The target was a bacterial VapC family toxin, the toxic partner of a type II toxin-antitoxin system. Its site spanned several helices, their adjoining loops and a small part of a strand, and presented both nonpolar and charged side chains. The binder was a helical minibinder of 74 residues. Every structure and binding outcome described here was computed, and none was measured.

Target sequence: MRVLLDTHVALWWLKGDDRIPRQIRDIVAHPDTERFVSAATIWEIAIKSKLGKLPAAAAAVETMPACFTDIGFSMLDINAAHAKRAGSLPLHHRDPFDRMLVAQAAIESLTLISGDPVLSLYDVDTGWDAIR

Starting binder sequence: SRAKRYRELMLDLGRLQRLYEHAKFAVSILRAELKIASEGDKANIREQIASQKRIVVANKADIAIVKAQIAALQ

This is the structural model for those sequences.
Amino acid sequence: MRVLLDTHVALWWLKGDDRIPRQIRDIVAHPDTERFVSAATIWEIAIKSKLGKLPAAAAAVETMPACFTDIGFSMLDINAAHAKRAGSLPLHHRDPFDRMLVAQAAIESLTLISGDPVLSLYDVDTGWDAIR
Amino acid sequence: SRAKRYRELMLDLGRLQRLYEHAKFAVSILRAELKIASEGDKANIREQIASQKRIVVANKADIAIVKAQIAALQ
Repeated sequence: MRVLLDTHVALWWLKGDDRIPRQIRDIVAHPDTERFVSAATIWEIAIKSKLGKLPAAAAAVETMPACFTDIGFSMLDINAAHAKRAGSLPLHHRDPFDRMLVAQAAIESLTLISGDPVLSLYDVDTGWDAIR
Repeated sequence: SRAKRYRELMLDLGRLQRLYEHAKFAVSILRAELKIASEGDKANIREQIASQKRIVVANKADIAIVKAQIAALQ
């Protein structure tokens, strides 16, 4: 399985936060799983931490991207096709970072791991529903 | 079959080893958070650290069990 974590799930993963369901943790930990964190997530963490909006992310800011790659994630770069697709998506979700993740998941054939039900309005495999 | 069981146990072992290393890494992240946390947040962060340490111990025990099951097939 090829998965892309949204930003909140990525931060929860770093801390072992049990808001991630056990079934999702087992999928992400599975030896055959390809795991990705987007450059968009890195960007969101950096901006929101600077603005004081993600105090729980302070340790991640200091060690990104190594804190993800050291535990088996590949970084997913943003390219022009991703950007064009993200800018063309319906505005169901107003956060541009989340729309970028949706675009990347669709183009790169990734399952987007997110608990946000709004993302299921897009034509991508999303969240907890992708494992059911 | 014995070969199918062996493959299943090896996949379980790989998953458990990753979860074990992940819980150890989570402790390091939480300790860094603790150093910069407000006093009102420290108790909750300490509880999260204790929880991850229990997961480290549990996964280490499960790894030993799965390793013994693999050895019993050989």

Each step made one swap in the parent, meaning the best design up to that point, and was compared with it.

The first step changed His22 to Ile in the binder's first helix. With this swap included, the binder was predicted to underperform the parent. Neither design could be placed reliably on the target, so contacts could not explain the difference. His22 was retained.

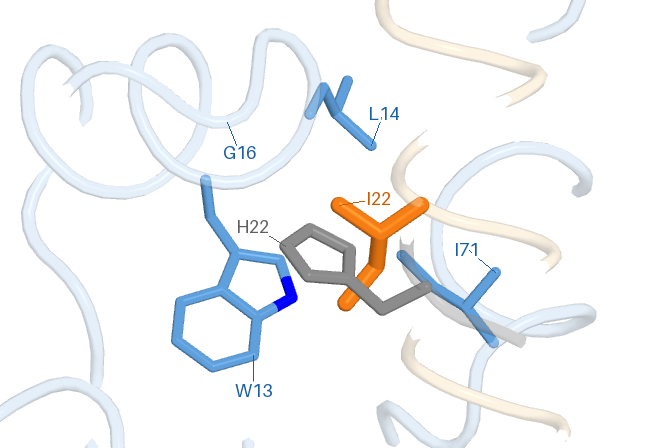
His22 to Ile, with the old side chain in gray, the new one in orange and target residues Trp13, Leu14, Gly16 and Ile71 in blue. Throughout, dashed lines are the polar contacts of just the one model drawn; the text follows the consensus of the predictions, so the two can differ.

When Gln52 to Asn was introduced into the second helix, predicted binding improved. Unlike its parent, the variant took a well-defined position, with Asn52 hydrogen bonded to the backbone of target Lys15. Asparagine carries the same amide as glutamine on a shorter arm, which probably suited the distance to that backbone. The variant became the parent.

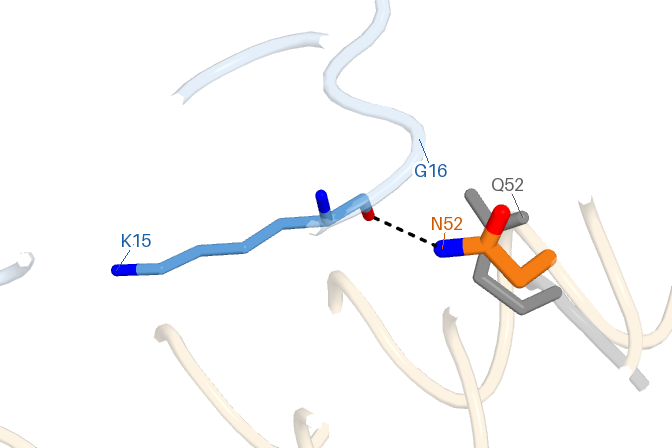
Gln52 to Asn, beside target Lys15 and Gly16.

What Gln48 to Phe, a turn away on the same helix, did to modelled binding was reduce it sharply. Gln48 had formed a hydrogen bond with target Asp17, whereas the variant had no dependable placement. A phenyl ring cannot donate such a bond to a carboxylate, and its bulk may also have crowded the loop. Gln48 stayed.

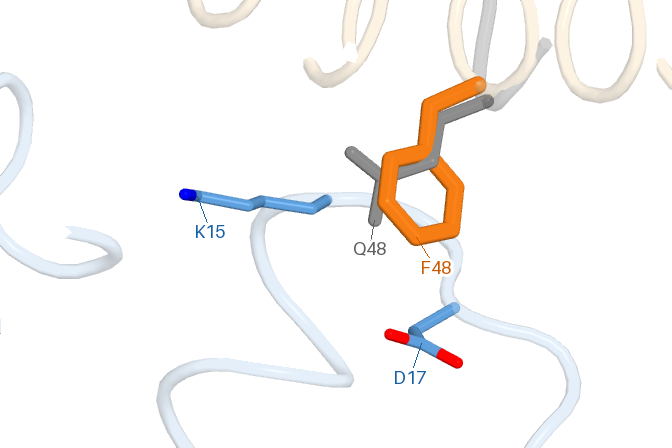
Gln48 to Phe, beside target Lys15 and Asp17.

Predicted affinity following Arg15 to Lys, in the binder's first helix, fell far below the parent's. Arg15 had rested against target Asp26, Ala29 and His30 and formed a salt bridge with Asp26; with lysine, the arrangement of the complex became uncertain. Because the charge was conserved, the reach and flat guanidinium group of arginine probably mattered. The swap was dropped.

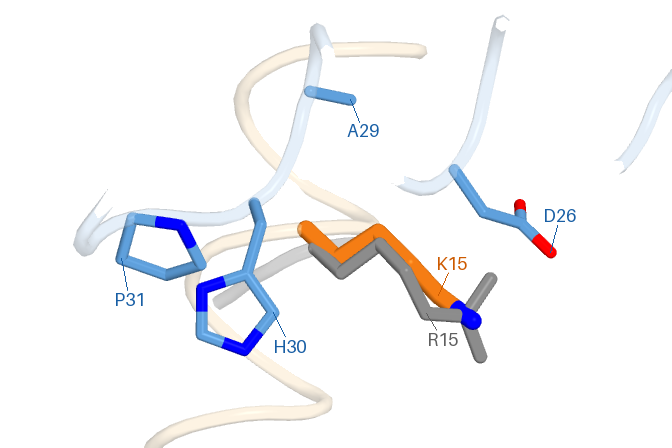
Arg15 to Lys, with target Asp26, Ala29, His30 and Pro31.

With Glu33 to Tyr included in the first helix, the binder was expected to fall well short of the parent. Glu33 had made a salt bridge with target Lys15, and the variant could not be positioned with confidence. This parent may have depended on the charge pair, or had no room for a large ring there. Glu33 was kept.

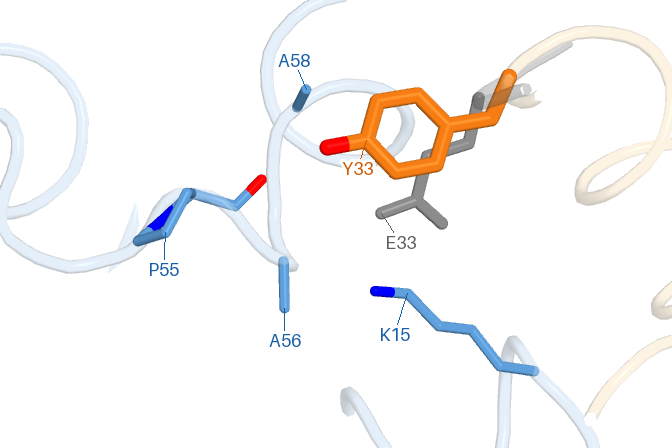
Glu33 to Tyr, overlaid on the parent's pose, with target Lys15, Pro55, Ala56 and Ala58.

When Ile29 to Phe was introduced into the first helix, computed binding improved greatly. Ile29 had only grazed target Leu14 and Ala59, but Phe29 settled against Leu14, Lys15, Ala59 and Ala60. The larger ring appeared to fill a mostly nonpolar space beyond the reach of isoleucine. Nearby, binder Phe25 gained contact with target Leu14, and binder Glu33 exchanged its salt bridge for packing against target Ala56 and a hydrogen bond to the Ala59 backbone. Phe29 was carried forward.

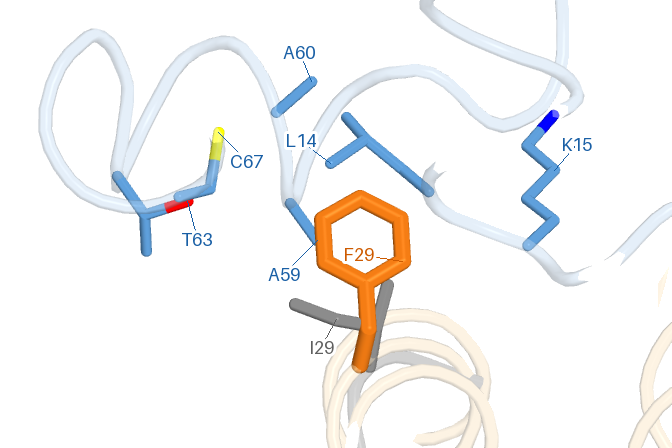
Ile29 to Phe, among target Leu14, Lys15, Ala59, Ala60, Thr63 and Cys67.

The effect of Asn52 to Leu on predicted binding was to reduce it. Leu52 lay against target Gly16, but the hydrogen bond to the Lys15 backbone was gone, as was that between binder Gln48 and target Asp17. Nonpolar contact seemed a poor substitute for polar pairing along this stretch, and Asn52 remained.

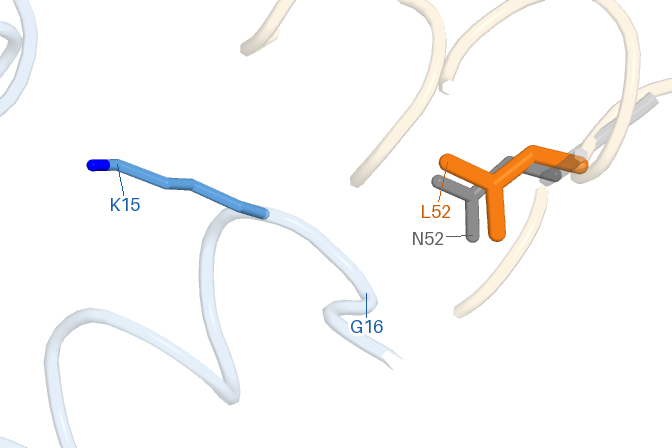
Asn52 to Leu, beside target Lys15 and Gly16.

Modelled affinity following Arg18 to Tyr, in the first helix, increased over that of the parent. Arg18 had touched target Ala29 and Arg35, bringing like charges close together. Tyr18 kept those neighbours, added packing against target Trp13 and Ile71, and hydrogen bonded to Trp13 and the Ile71 backbone. Relief of repulsion, a ring suited to nonpolar surroundings and a well-placed hydroxyl may all have contributed. This variant became the parent.

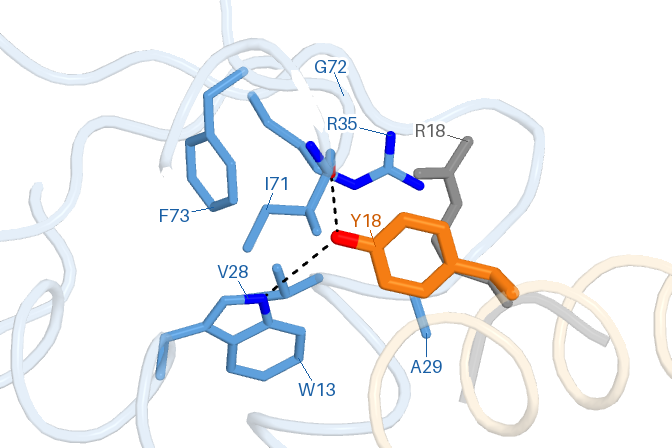
Arg18 to Tyr, among target residues including Trp13, Ala29, Arg35 and Ile71.

With Asn52 to Thr included, the binder was predicted to trail the parent. Thr52 merely brushed target Lys15 and made no hydrogen bond to its backbone. Binder Gln48 again lost its bond to target Asp17, and binder Leu19 parted from target Arg25. Polarity alone thus seemed insufficient: among Gln, Leu, Thr and Asn, only the last offered an amide on a short arm. The swap was discarded.

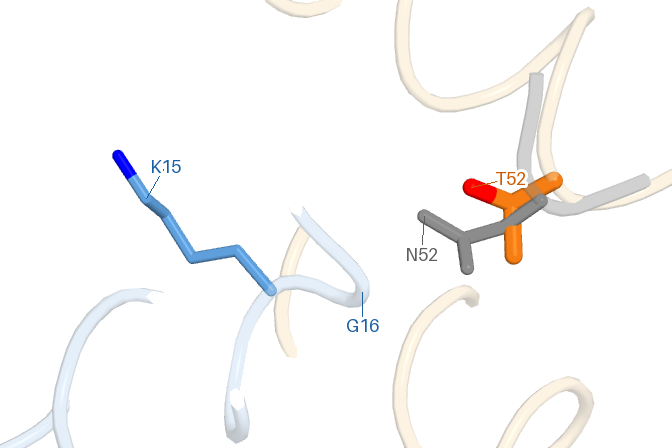
Asn52 to Thr, beside target Lys15 and Gly16.

When Ile45 to Thr was introduced into the second helix, expected binding stayed about the same. Neither side chain made lasting contact with the target, which probably explained the tolerance. The parent was unchanged.

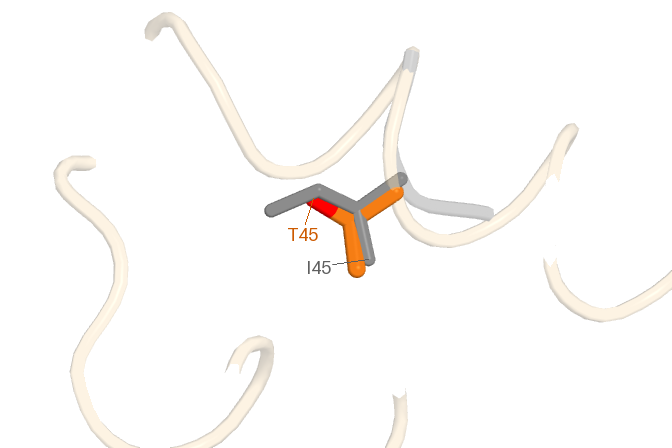
Ile45 to Thr, with no target residue near enough to be drawn.

What Ala26 to Ser, in the binder's first helix, did to computed binding was essentially nothing. Both residues sat against target Lys15, and serine added hydrogen bonds to the backbone of Leu14 and Gly16. Those bonds may only have repaid the cost of removing water from the hydroxyl. Ala26 was retained.

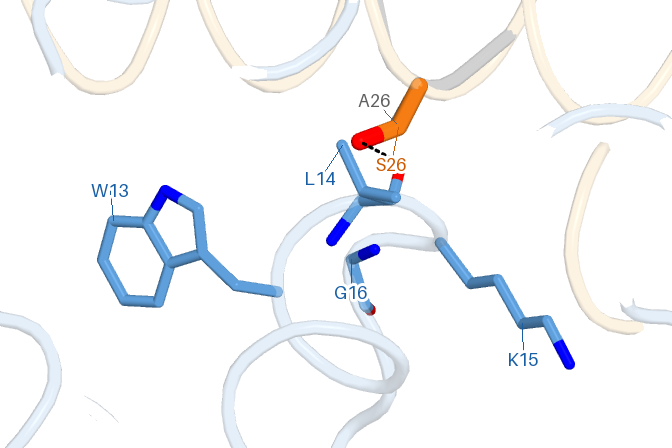
Ala26 to Ser, facing target Trp13, Leu14, Lys15 and Gly16.

Predicted affinity following Glu33 to Phe was maintained near the parent's level. Phe33 gave up the hydrogen bond to the backbone of target Ala59, kept contact with Ala56 and Ala59, and also reached Lys15 and Pro55, while binder Ile36 came against target Ala59. The added packing plausibly offset the lost bond. Tyrosine had fared much worse here, but in a parent that lacked Phe29 and still used the salt bridge, so the contrast could reflect context as well as the hydroxyl. Glu33 stayed.

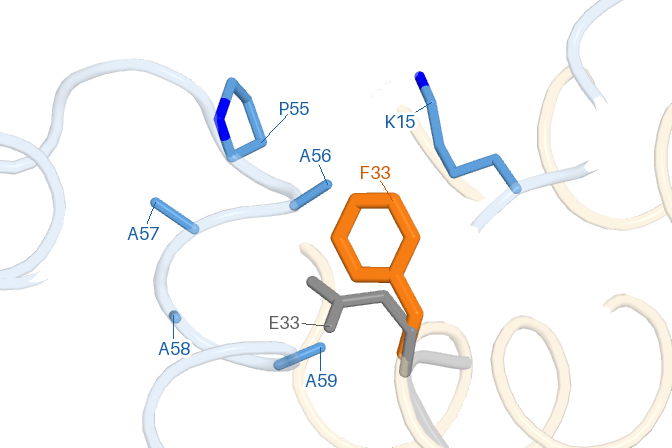
Glu33 to Phe, with target Lys15 and the stretch from Pro55 to Ala59.

With Asp41 to Ser included in the second helix, the binder was predicted to track the parent closely. Asp41 had made only glancing contact with target Ala56, and Ser41 had no consistent partner. Packing between binder Leu19 and target Arg25 was lost without evident cost, suggesting that it contributed little. The swap was not adopted.

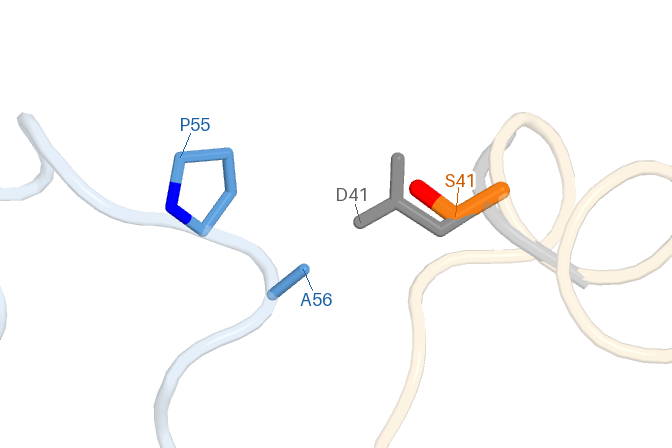
Asp41 to Ser, near target Pro55 and Ala56.

When Asp12 to Glu was introduced into the first helix, modelled binding remained much as before. The swap preserved the charge, and neither residue engaged the target persistently. Asp12 was left in place.

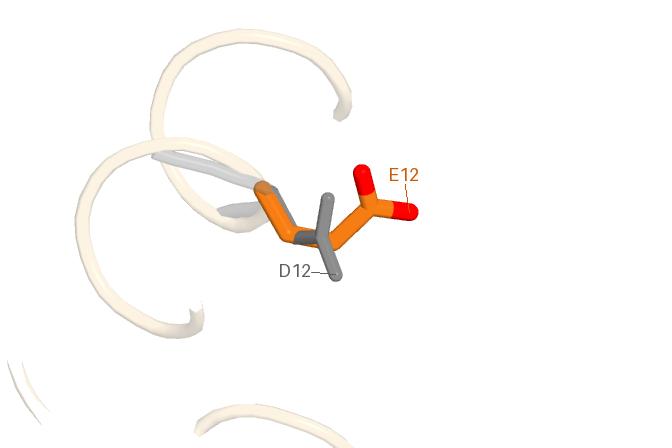
Asp12 to Glu, with no target residue close enough to appear.

The effect of Ala26 to Leu on expected binding was to weaken it. Leu26 touched target Leu14 as well as Lys15, but the surrounding contacts shifted. Binder Phe25 lost target Leu14 and gained Asp70, binder Phe29 lost target Lys15 and gained Cys67, and binder His22 met target Ile71. The bond from binder Gln48 to target Asp17 also disappeared. The larger side chain probably nudged the binder out of position, and Ala26 was kept.

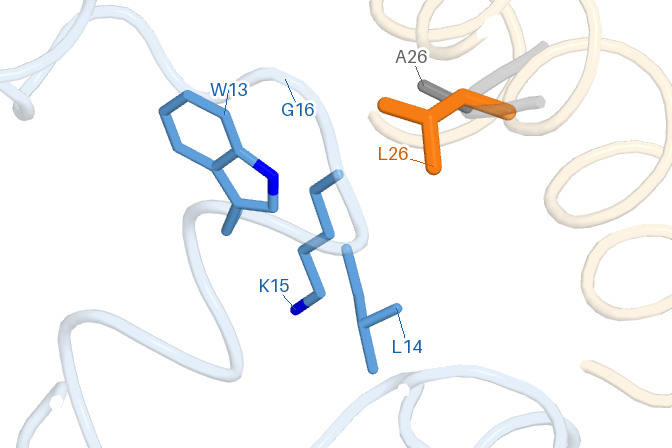
Ala26 to Leu, facing target Trp13, Leu14, Lys15 and Gly16.

Computed affinity following Ala26 to Arg decreased steeply from that of the parent. Where alanine had touched only target Lys15, arginine spread over Leu14, Lys15 and Gly16 and hydrogen bonded to the Trp13 backbone. Binder His22 and Phe29 changed partners as they had with leucine, and Gln48 again lost target Asp17. Since serine had been tolerated, bulk was the likely problem, perhaps compounded by a positive charge beside target Lys15. The swap was rejected.

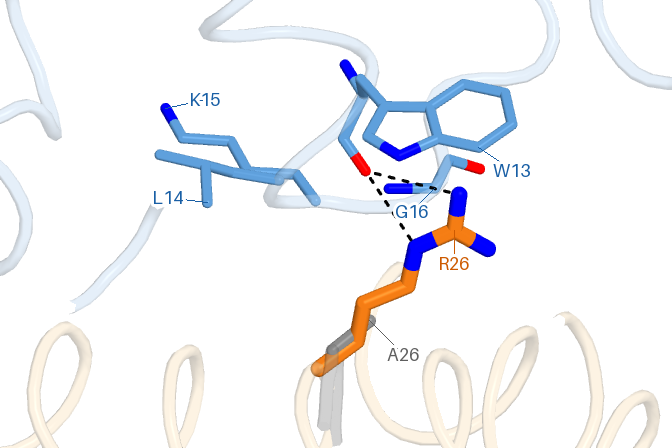
Ala26 to Arg, facing target Trp13, Leu14, Lys15 and Gly16.

The best design overall combined Gln52 to Asn, Ile29 to Phe and Arg18 to Tyr. It was predicted to bind far better than the starting binder, with a confidently modelled interface.

Final binder sequence: SRAKRYRELMLDLGRLQYLYEHAKFAVSFLRAELKIASEGDKANIREQIASNKRIVVANKADIAIVKAQIAALQ

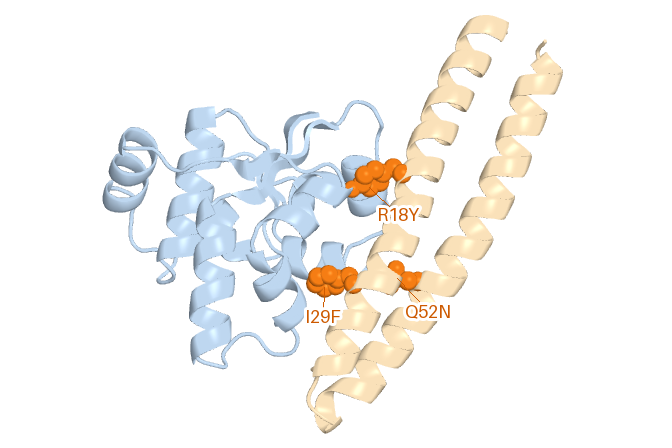
The final complex, with the target in pale blue, the binder in pale orange and the changed side chains Tyr18, Phe29 and Asn52 as orange spheres.

Taken together, the predictions favored a binder whose first helix laid aromatic side chains across the target's nonpolar surface: Tyr18 against Trp13 and Ile71, and Phe29 against Leu14, Lys15, Ala59 and Ala60. Between them, binder His22 bonded to target Trp13 and binder Phe25 covered target Leu14, Cys67 and Ile71, while position 26 called for a small residue such as Ala or Ser. Around this core, the predictions favored polar groups of particular length, namely binder Arg15 for target Asp26, Gln48 for Asp17 and Asn52 for the Lys15 backbone. Binder position 33 accepted Glu or Phe in the design carrying Phe29 and Tyr18, and positions 12, 41 and 45 were indifferent to the swaps tried. The predictions disfavored bulk at binder position 26, a positive charge facing target Arg35, lysine in place of Arg15 and, in the earlier parents, Ile22 and Tyr33. Every variant that lost the bond between binder Gln48 and target Asp17 was also predicted to bind more weakly, even when it gained contacts elsewhere.